# Shaping a nanobody against a bacterial RidA family protein

The target, a bacterial RidA family protein: MGAQTQAVMRNIEVALKAVSAGWGDVVRRTIYTLHPTEFEVITAAIESVWGSQEHPAQTIIGVTGLAVSGLLIEIDVTAAVTRLVM

The starting nanobody: QVQLVESGGGLVQTGGSLRLSCAASGRLSKNFAIGWFRQAPGKEREFVSSILWDWNMMFYANSVKGRFTISRDNAKNTVYLQMNSLKAEDTAVYYCAAVDVSSSGILEPEDYDYWGQGTQVTVSS

Co-folded model of the target and the binder:
Amino acid sequence: MGAQTQAVMRNIEVALKAVSAGWGDVVRRTIYTLHPTEFEVITAAIESVWGSQEHPAQTIIGVTGLAVSGLLIEIDVTAAVTRLVM
Amino acid sequence: QVQLVESGGGLVQTGGSLRLSCAASGRLSKNFAIGWFRQAPGKEREFVSSILWDWNMMFYANSVKGRFTISRDNAKNTVYLQMNSLKAEDTAVYYCAAVDVSSSGILEPEDYDYWGQGTQVTVSS
């Protein structure tokens, strides 16, 4: 659980950087997992990548399966951004 | 070549809803974004929302957050913009745009390589 959660969070970080966004622009995480009761492991893994920044709104949803065998977790993010006037 | 075709614009009253569609055809790489910009009369084209396709990451302008929802249909290569709680300020021509993401941003019109023709959205009070 922990290792997969960290890997998902690092992929999200790469995507945010690719579009000049950061963790502070994320307003929601939606977590789909086979084991929602492993909340403490999931939270610790997210914090290890997210750091000390303010956390967004979060929903954890228990599912009976994910598309790939061996996957325990999937995390989607929603970001809100303001265009800076130059 | 990528072609984008918008649909779903129209006239709606304040508080109403519309759903815009953007059908993409042609070649896009694995790492692409499809999004929406809008232009009101006398204003610059402004960012509304975008989705990073393979990451399933959604981005919204703060002005539309909580009212608009972007989504995708992989089978149809189509992006939807569900617009709820519409306001007079949402009146604009809405443009679909696409780009192969490689280290550029997605928030500026200059970040996008492919554009649709636009669809008019008019919100009357």

The site joins a target helix bearing I12, A15, L16, A18 and V19 to a strand and loop running from D76 to R83. The nanobody's CDR2 and adjoining framework pair with that strand through backbone hydrogen bonds, while CDR2 and CDR3 side chains meet the helix. Numbering is sequential along each chain, not by an antibody scheme.

All structures here are computed, as is every verdict on whether binding rises or falls; nothing is measured. Each step mutates the reference, the best design so far, which is initially the starting nanobody.

## Step 1

Problem: What do W55→L and F59→P, both in the binder's CDR2, do to binding?

Solution: They are predicted to weaken it, and no reliable pose emerges. In the reference, W55 rests on target A15, and F59 on L16, V19 and A79. Proline may both shrink that cover and distort the paired strand. The reference stays.

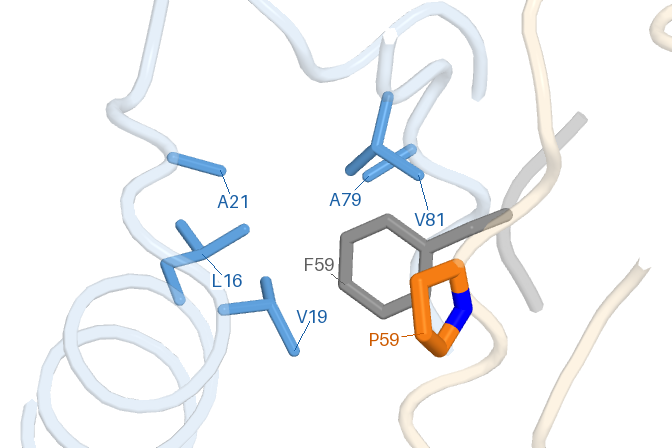
F59→P beside target L16, V19 and A79, with the old side chain gray, the new one orange and target residues blue. In every panel, a dashed line is a polar contact in that particular model; the description keeps to bonds found in a majority of the models.

## Step 2

Problem: How does the binder fare with L52→I in CDR2 and G105→L in CDR3?

Solution: Computed binding goes down, and both are dropped. L52 lies against target V19, while G105 only grazes V19 and S20. Leucine may cost the loop useful flexibility, but the variant's placement is too uncertain to tell.

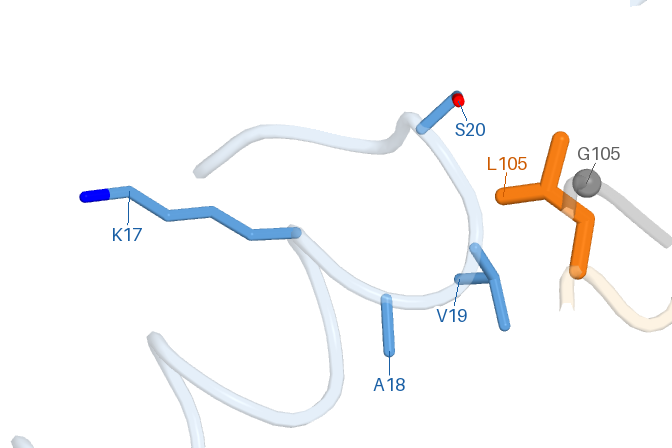
G105→L near target A18, V19 and S20.

## Step 3

Problem: What follows from the aromatic CDR2 mutations L52→F and F59→Y?

Solution: The pair is predicted to impair binding and is set aside, with no dependable pose. Both original side chains touch target V19. A new ring might crowd that spot, or tyrosine's hydroxyl might lack a partner there.

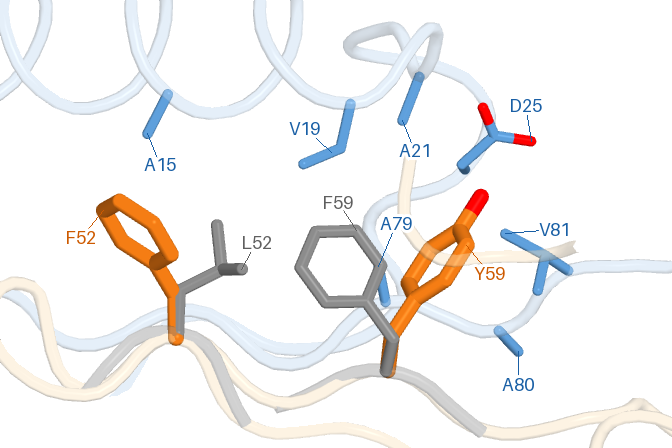
F59→Y and L52→F laid onto the reference pose, near target A15, V19 and A79.

## Step 4

Problem: What if CDR2 takes L52→D and F59→H, while CDR3 takes S104→D and L107→M?

Solution: This variant is predicted to bind worse, so the reference stands. Its pose is unresolved. L52, F59 and L107 normally meet hydrophobic target residues, including V19 and V81, and S104 skims A18 and V19. Burying charged or polar groups there plausibly costs hydration without compensation.

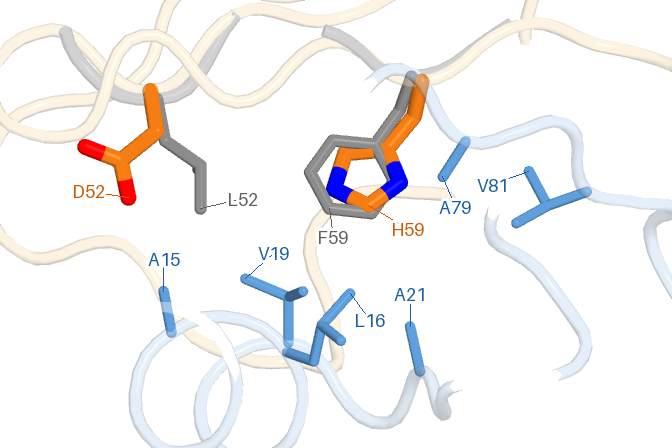
F59→H and L52→D overlaid on the reference pose, near target L16, V19 and A79.

## Step 5

Problem: How do W55→P and F59→I in CDR2 combine with S103→N and I106→L in CDR3?

Solution: Together they are predicted to strengthen binding, and all four enter the reference. P55 touches target I12 as well as A15. I59 keeps V19 but trades L16 and A79 for V81. L106 still meets V19, N103 has no lasting target contact, and L52 leaves V19.

Binder N56 now nestles against target D76 and gains a backbone hydrogen bond with V77. Proline may set the CDR2 turn for better strand pairing, though no mutation can be credited alone.

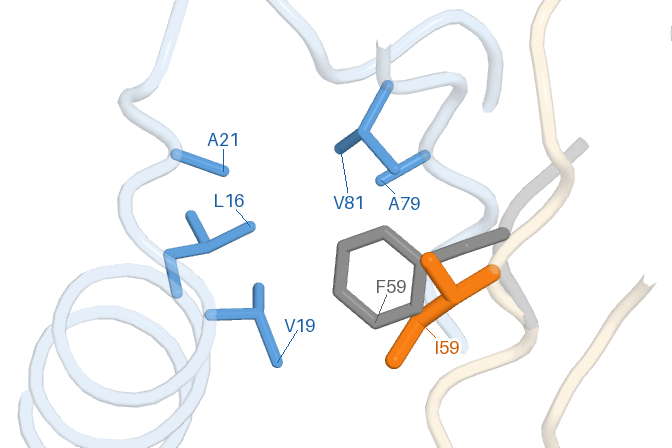
F59→I among target L16, V19, A79 and V81.

## Step 6

Problem: What happens with P55→A in CDR2 and the reversion L106→I in CDR3?

Solution: The change is computed to be unfavorable and is not kept. A55 loses target I12 and only brushes A15, while I106 still meets V19. Binder N56 loses its backbone bond to V77, which fits the idea that proline organizes the turn. Gains elsewhere, including a salt bridge from binder E44 to target R83, apparently do not compensate.

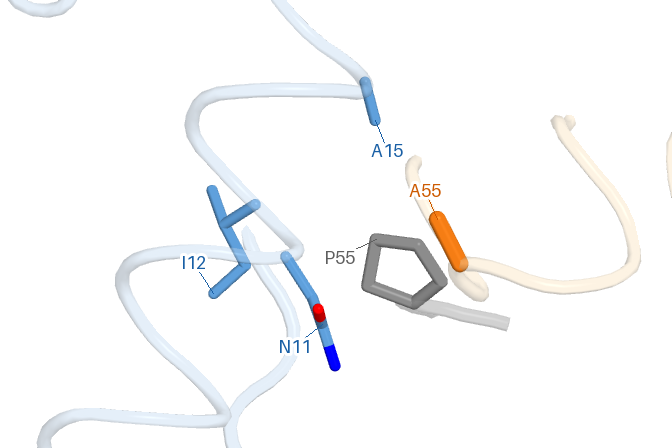
P55→A beside target N11, I12 and A15.

## Step 7

Problem: Where do L52→F and I59→K, both in CDR2, take the design?

Solution: Computed binding falls sharply, and the reference holds. L52 hardly reaches target A15, whereas I59 sits against V19 and V81. No trustworthy pose results, but a lysine charge between two valines is a likely liability.

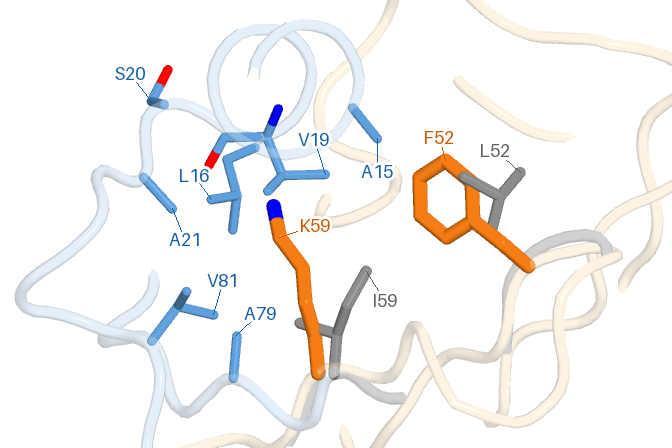
I59→K and L52→F placed on the reference pose, near target A15, V19 and V81.

## Step 8

Problem: What is the effect of M58→P in CDR2 with L106→I in CDR3?

Solution: They are predicted to weaken binding greatly, leave the pose uncertain and are discarded. M58 forms backbone hydrogen bonds with target V77 and A79. Proline has no amide hydrogen to donate, so it probably breaks this pairing. The swap at 106, beside target V19, may contribute too.

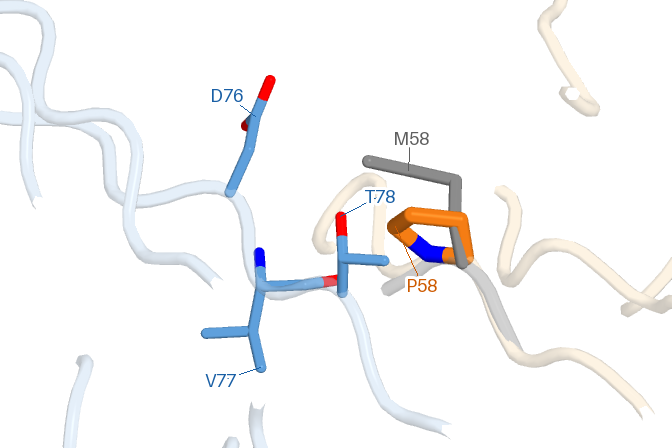
M58→P superimposed on the reference pose, alongside target D76, V77 and T78.

## Step 9

Problem: What comes of restoring phenylalanine with I59→F in CDR2, together with L106→G in CDR3?

Solution: The pair is predicted to improve binding and joins the reference. F59 keeps target V19 and exchanges V81 for A79, while G106 barely reaches V19. Binder S104 now lies against target A15 and hydrogen-bonds to its backbone, and M57 gains I12, although P55 loses A15. Glycine may let CDR3 settle differently, or the returning ring may simply fit better.

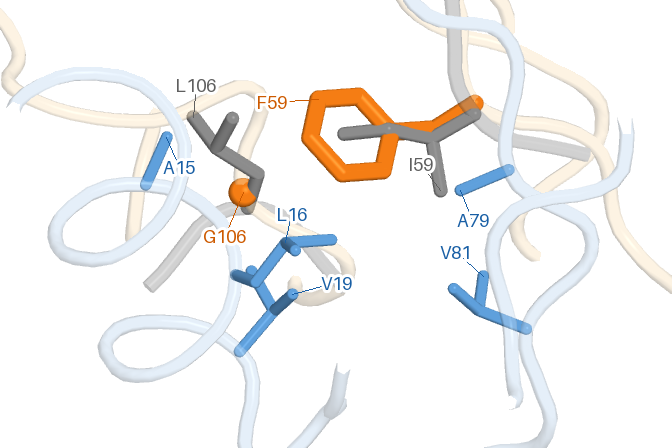
I59→F and L106→G near target A15, V19, A79 and V81.

## Step 10

Problem: How does the design respond to L52→F and M58→V in CDR2, plus G105→Y and G106→N in CDR3?

Solution: It is predicted to bind worse, and none is retained. F52 settles on target A15, Y105 covers A15 and A18, and V58 adds T78 while preserving its backbone bonds. N106 only skims the helix. However, binder S104 loses its hold on A15, and E108 its close packing with target R83. Those losses may outweigh the added surface.

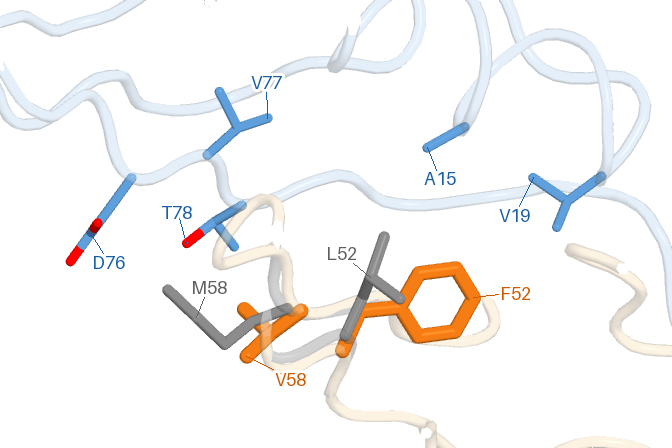
M58→V and L52→F with target A15, V19, V77 and T78.

## Step 11

Problem: What do the CDR3 mutations G106→W and E108→D bring?

Solution: Computed binding goes up, and this becomes the reference. Where glycine scarcely touched target V19, W106 spreads across A15, A18 and V19; the small alanines plausibly leave room for a broad ring. D108 keeps the salt bridge to target R83 but no longer packs against it, a role that binder F47 and L107 take up.

P55 regains A15, while S104 loses it and F59 leaves V19. The tryptophan is a tempting explanation, but neither mutation is tested alone.

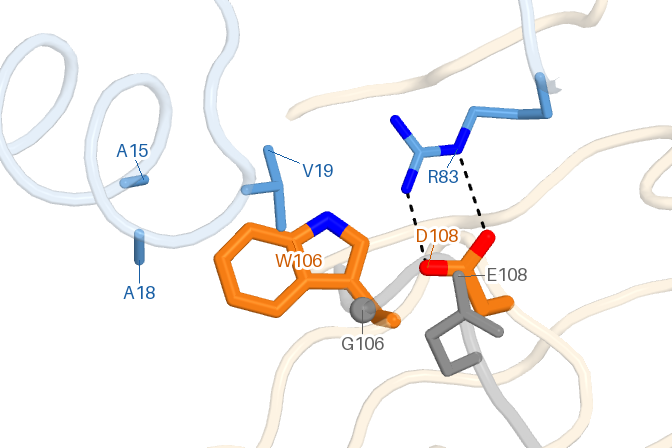
G106→W and E108→D with target A15, A18, V19 and R83.

## Step 12

Problem: What about larger side chains, L52→W in CDR2 and L107→F in CDR3?

Solution: They are computed to be strongly unfavorable and are rejected. L52 only grazes target A15, but L107 fits among V19, V81 and R83. Either ring might overfill its space, although no reliable pose shows this.

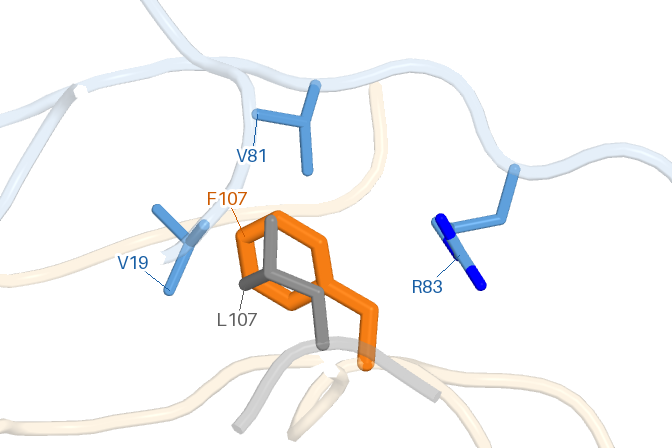
L107→F among target V19, V81 and R83.

## Step 13

Problem: How does P55→F in CDR2 work with L107→M in CDR3?

Solution: The variant is predicted to bind far worse, with no clear placement, and the reference remains. P55 lies against target N11, I12 and A15, and phenylalanine gives up its backbone constraint. Methionine stays hydrophobic but may fit between target V19 and V81 less snugly than leucine.

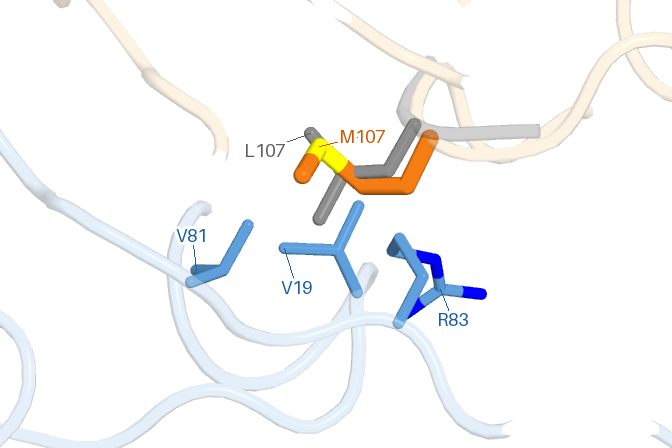
L107→M beside target V19, V81 and R83.

## Step 14

Problem: What results from L52→Y and P55→Y in CDR2, with G105→R and L107→I in CDR3?

Solution: The set is predicted to impair binding severely and is dropped. It alters P55 on the target helix and L107 by V81, and enlarges two residues that barely meet the target. With no credible pose, the contacts cannot single out a cause.

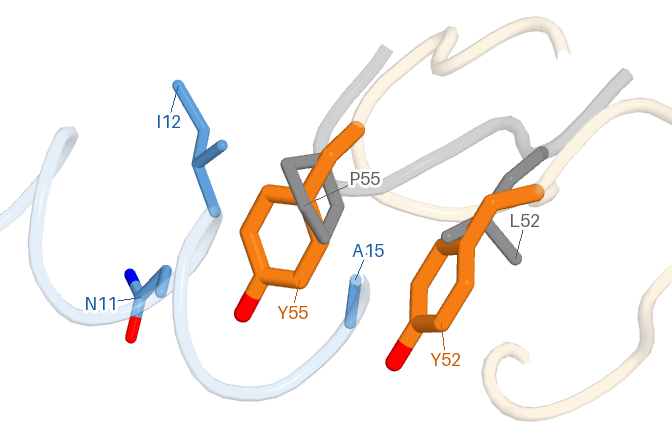
P55→Y and L52→Y near target N11, I12 and A15.

## Step 15

Problem: How do the neighboring CDR3 mutations W106→I and L107→Y affect binding?

Solution: Computed binding drops steeply, so neither is kept. I106 holds target V19 but gives up A15 and A18. Y107 keeps V81 and hydrogen-bonds to the V19 backbone, yet no longer packs against V19 or R83. Binder F47 also loses R83. Although F59 and V101 gain V19, reduced cover of the alanines and the arginine probably matters more.

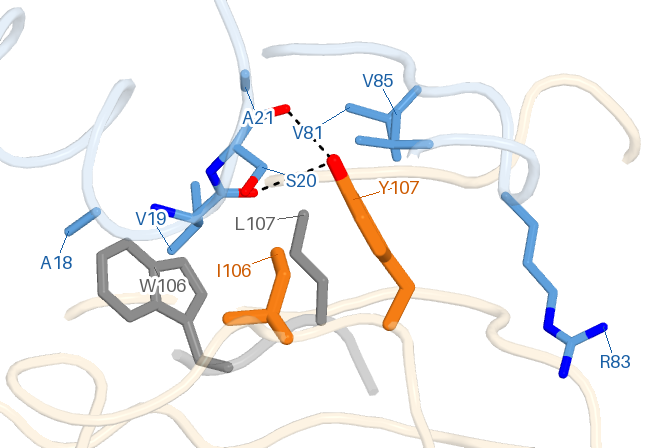
L107→Y and W106→I near target A18, V19, V81 and R83.

## Step 16

Problem: What if both starting residues return, through P55→W in CDR2 and W106→I in CDR3?

Solution: This is predicted to weaken binding markedly, and the reference is unchanged. The pose is uncertain, but P55 and W106 together cover the target helix from N11 to V19. A tryptophan at 55 apparently cannot replace that arrangement.

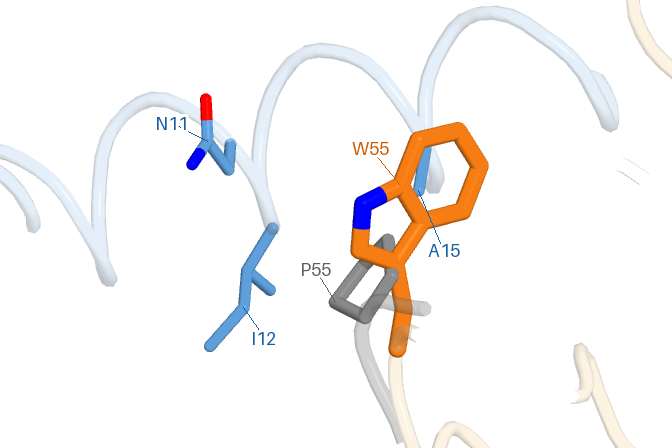
P55→W next to target N11, I12 and A15.

## Step 17

Problem: What follows from N56→T, M58→L and F59→N in CDR2, with D108→N in CDR3?

Solution: The combination is computed to be highly unfavorable and is not adopted. No dependable pose emerges. Threonine may miss N56's hydrogen bond to target D76, N59 puts a polar group by A79, and N108 lacks the charge to bridge to R83. Leucine could in principle keep M58's backbone bonds.

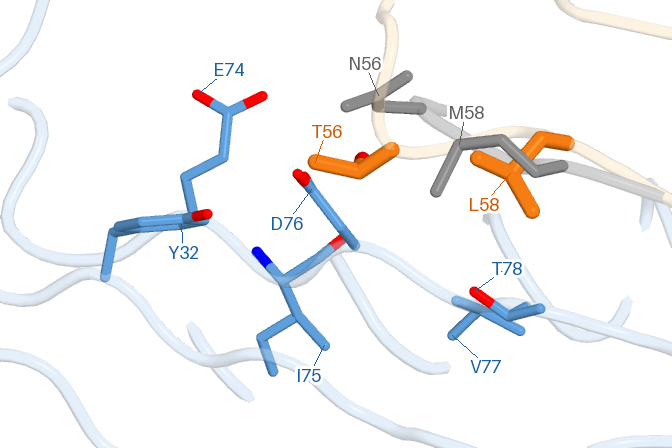
N56→T and M58→L laid onto the reference pose, beside target D76, V77 and T78.

## Step 18

Problem: How does the binder do with L52→Q, P55→V and F59→L in CDR2, and L107→Y in CDR3?

Solution: It is predicted to bind much worse, and the reference stays. The mutations remove the proline against the target helix, the ring on A79 and the leucine by V81, and make 52 polar. Several could hurt, and the unresolved pose does not separate them.

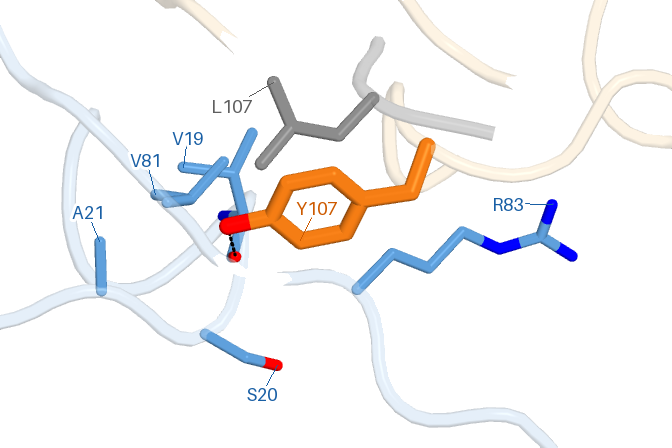
L107→Y near target V19, V81 and R83.

## What the predictions favor

The best design comes from step 11. It carries W55→P, S103→N, I106→W and E108→D relative to the start, has a confidently modelled interface and is predicted to bind far better.

Its sequence: QVQLVESGGGLVQTGGSLRLSCAASGRLSKNFAIGWFRQAPGKEREFVSSILWDPNMMFYANSVKGRFTISRDNAKNTVYLQMNSLKAEDTAVYYCAAVDVSNSGWLDPEDYDYWGQGTQVTVSS

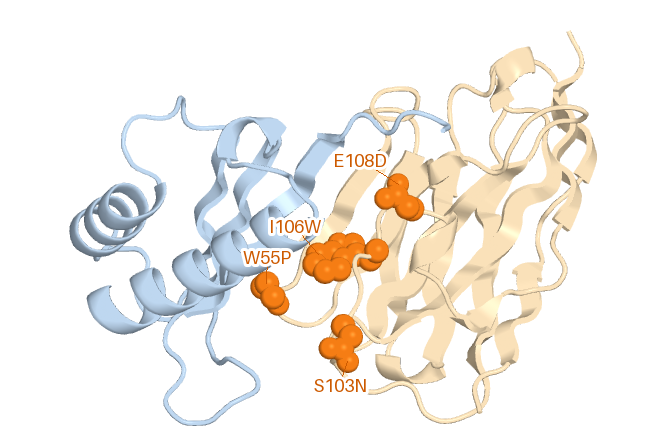
The whole final complex, with the target pale blue, the binder pale orange and side chains that differ from the start as orange spheres.

The predictions favor an intact backbone pairing from binder N56, M58, Y60 and N62 to target V77, A79 and V81, with N56 also hydrogen-bonding to D76. On the target helix they favor hydrophobic cover: proline at binder position 55, methionine at 57 and a broad tryptophan at 106. Near the strand and loop they favor phenylalanine at 59 on target A79, leucine at 107 among V19, V81 and R83, and an acidic residue at 108 facing R83.

They argue against proline at 58 or 59, polar or charged groups at 52 or 59, added bulk at 52 or 105, and replacing P55 or L107. Because mutations always come in groups, each of these preferences is an inference from combined changes.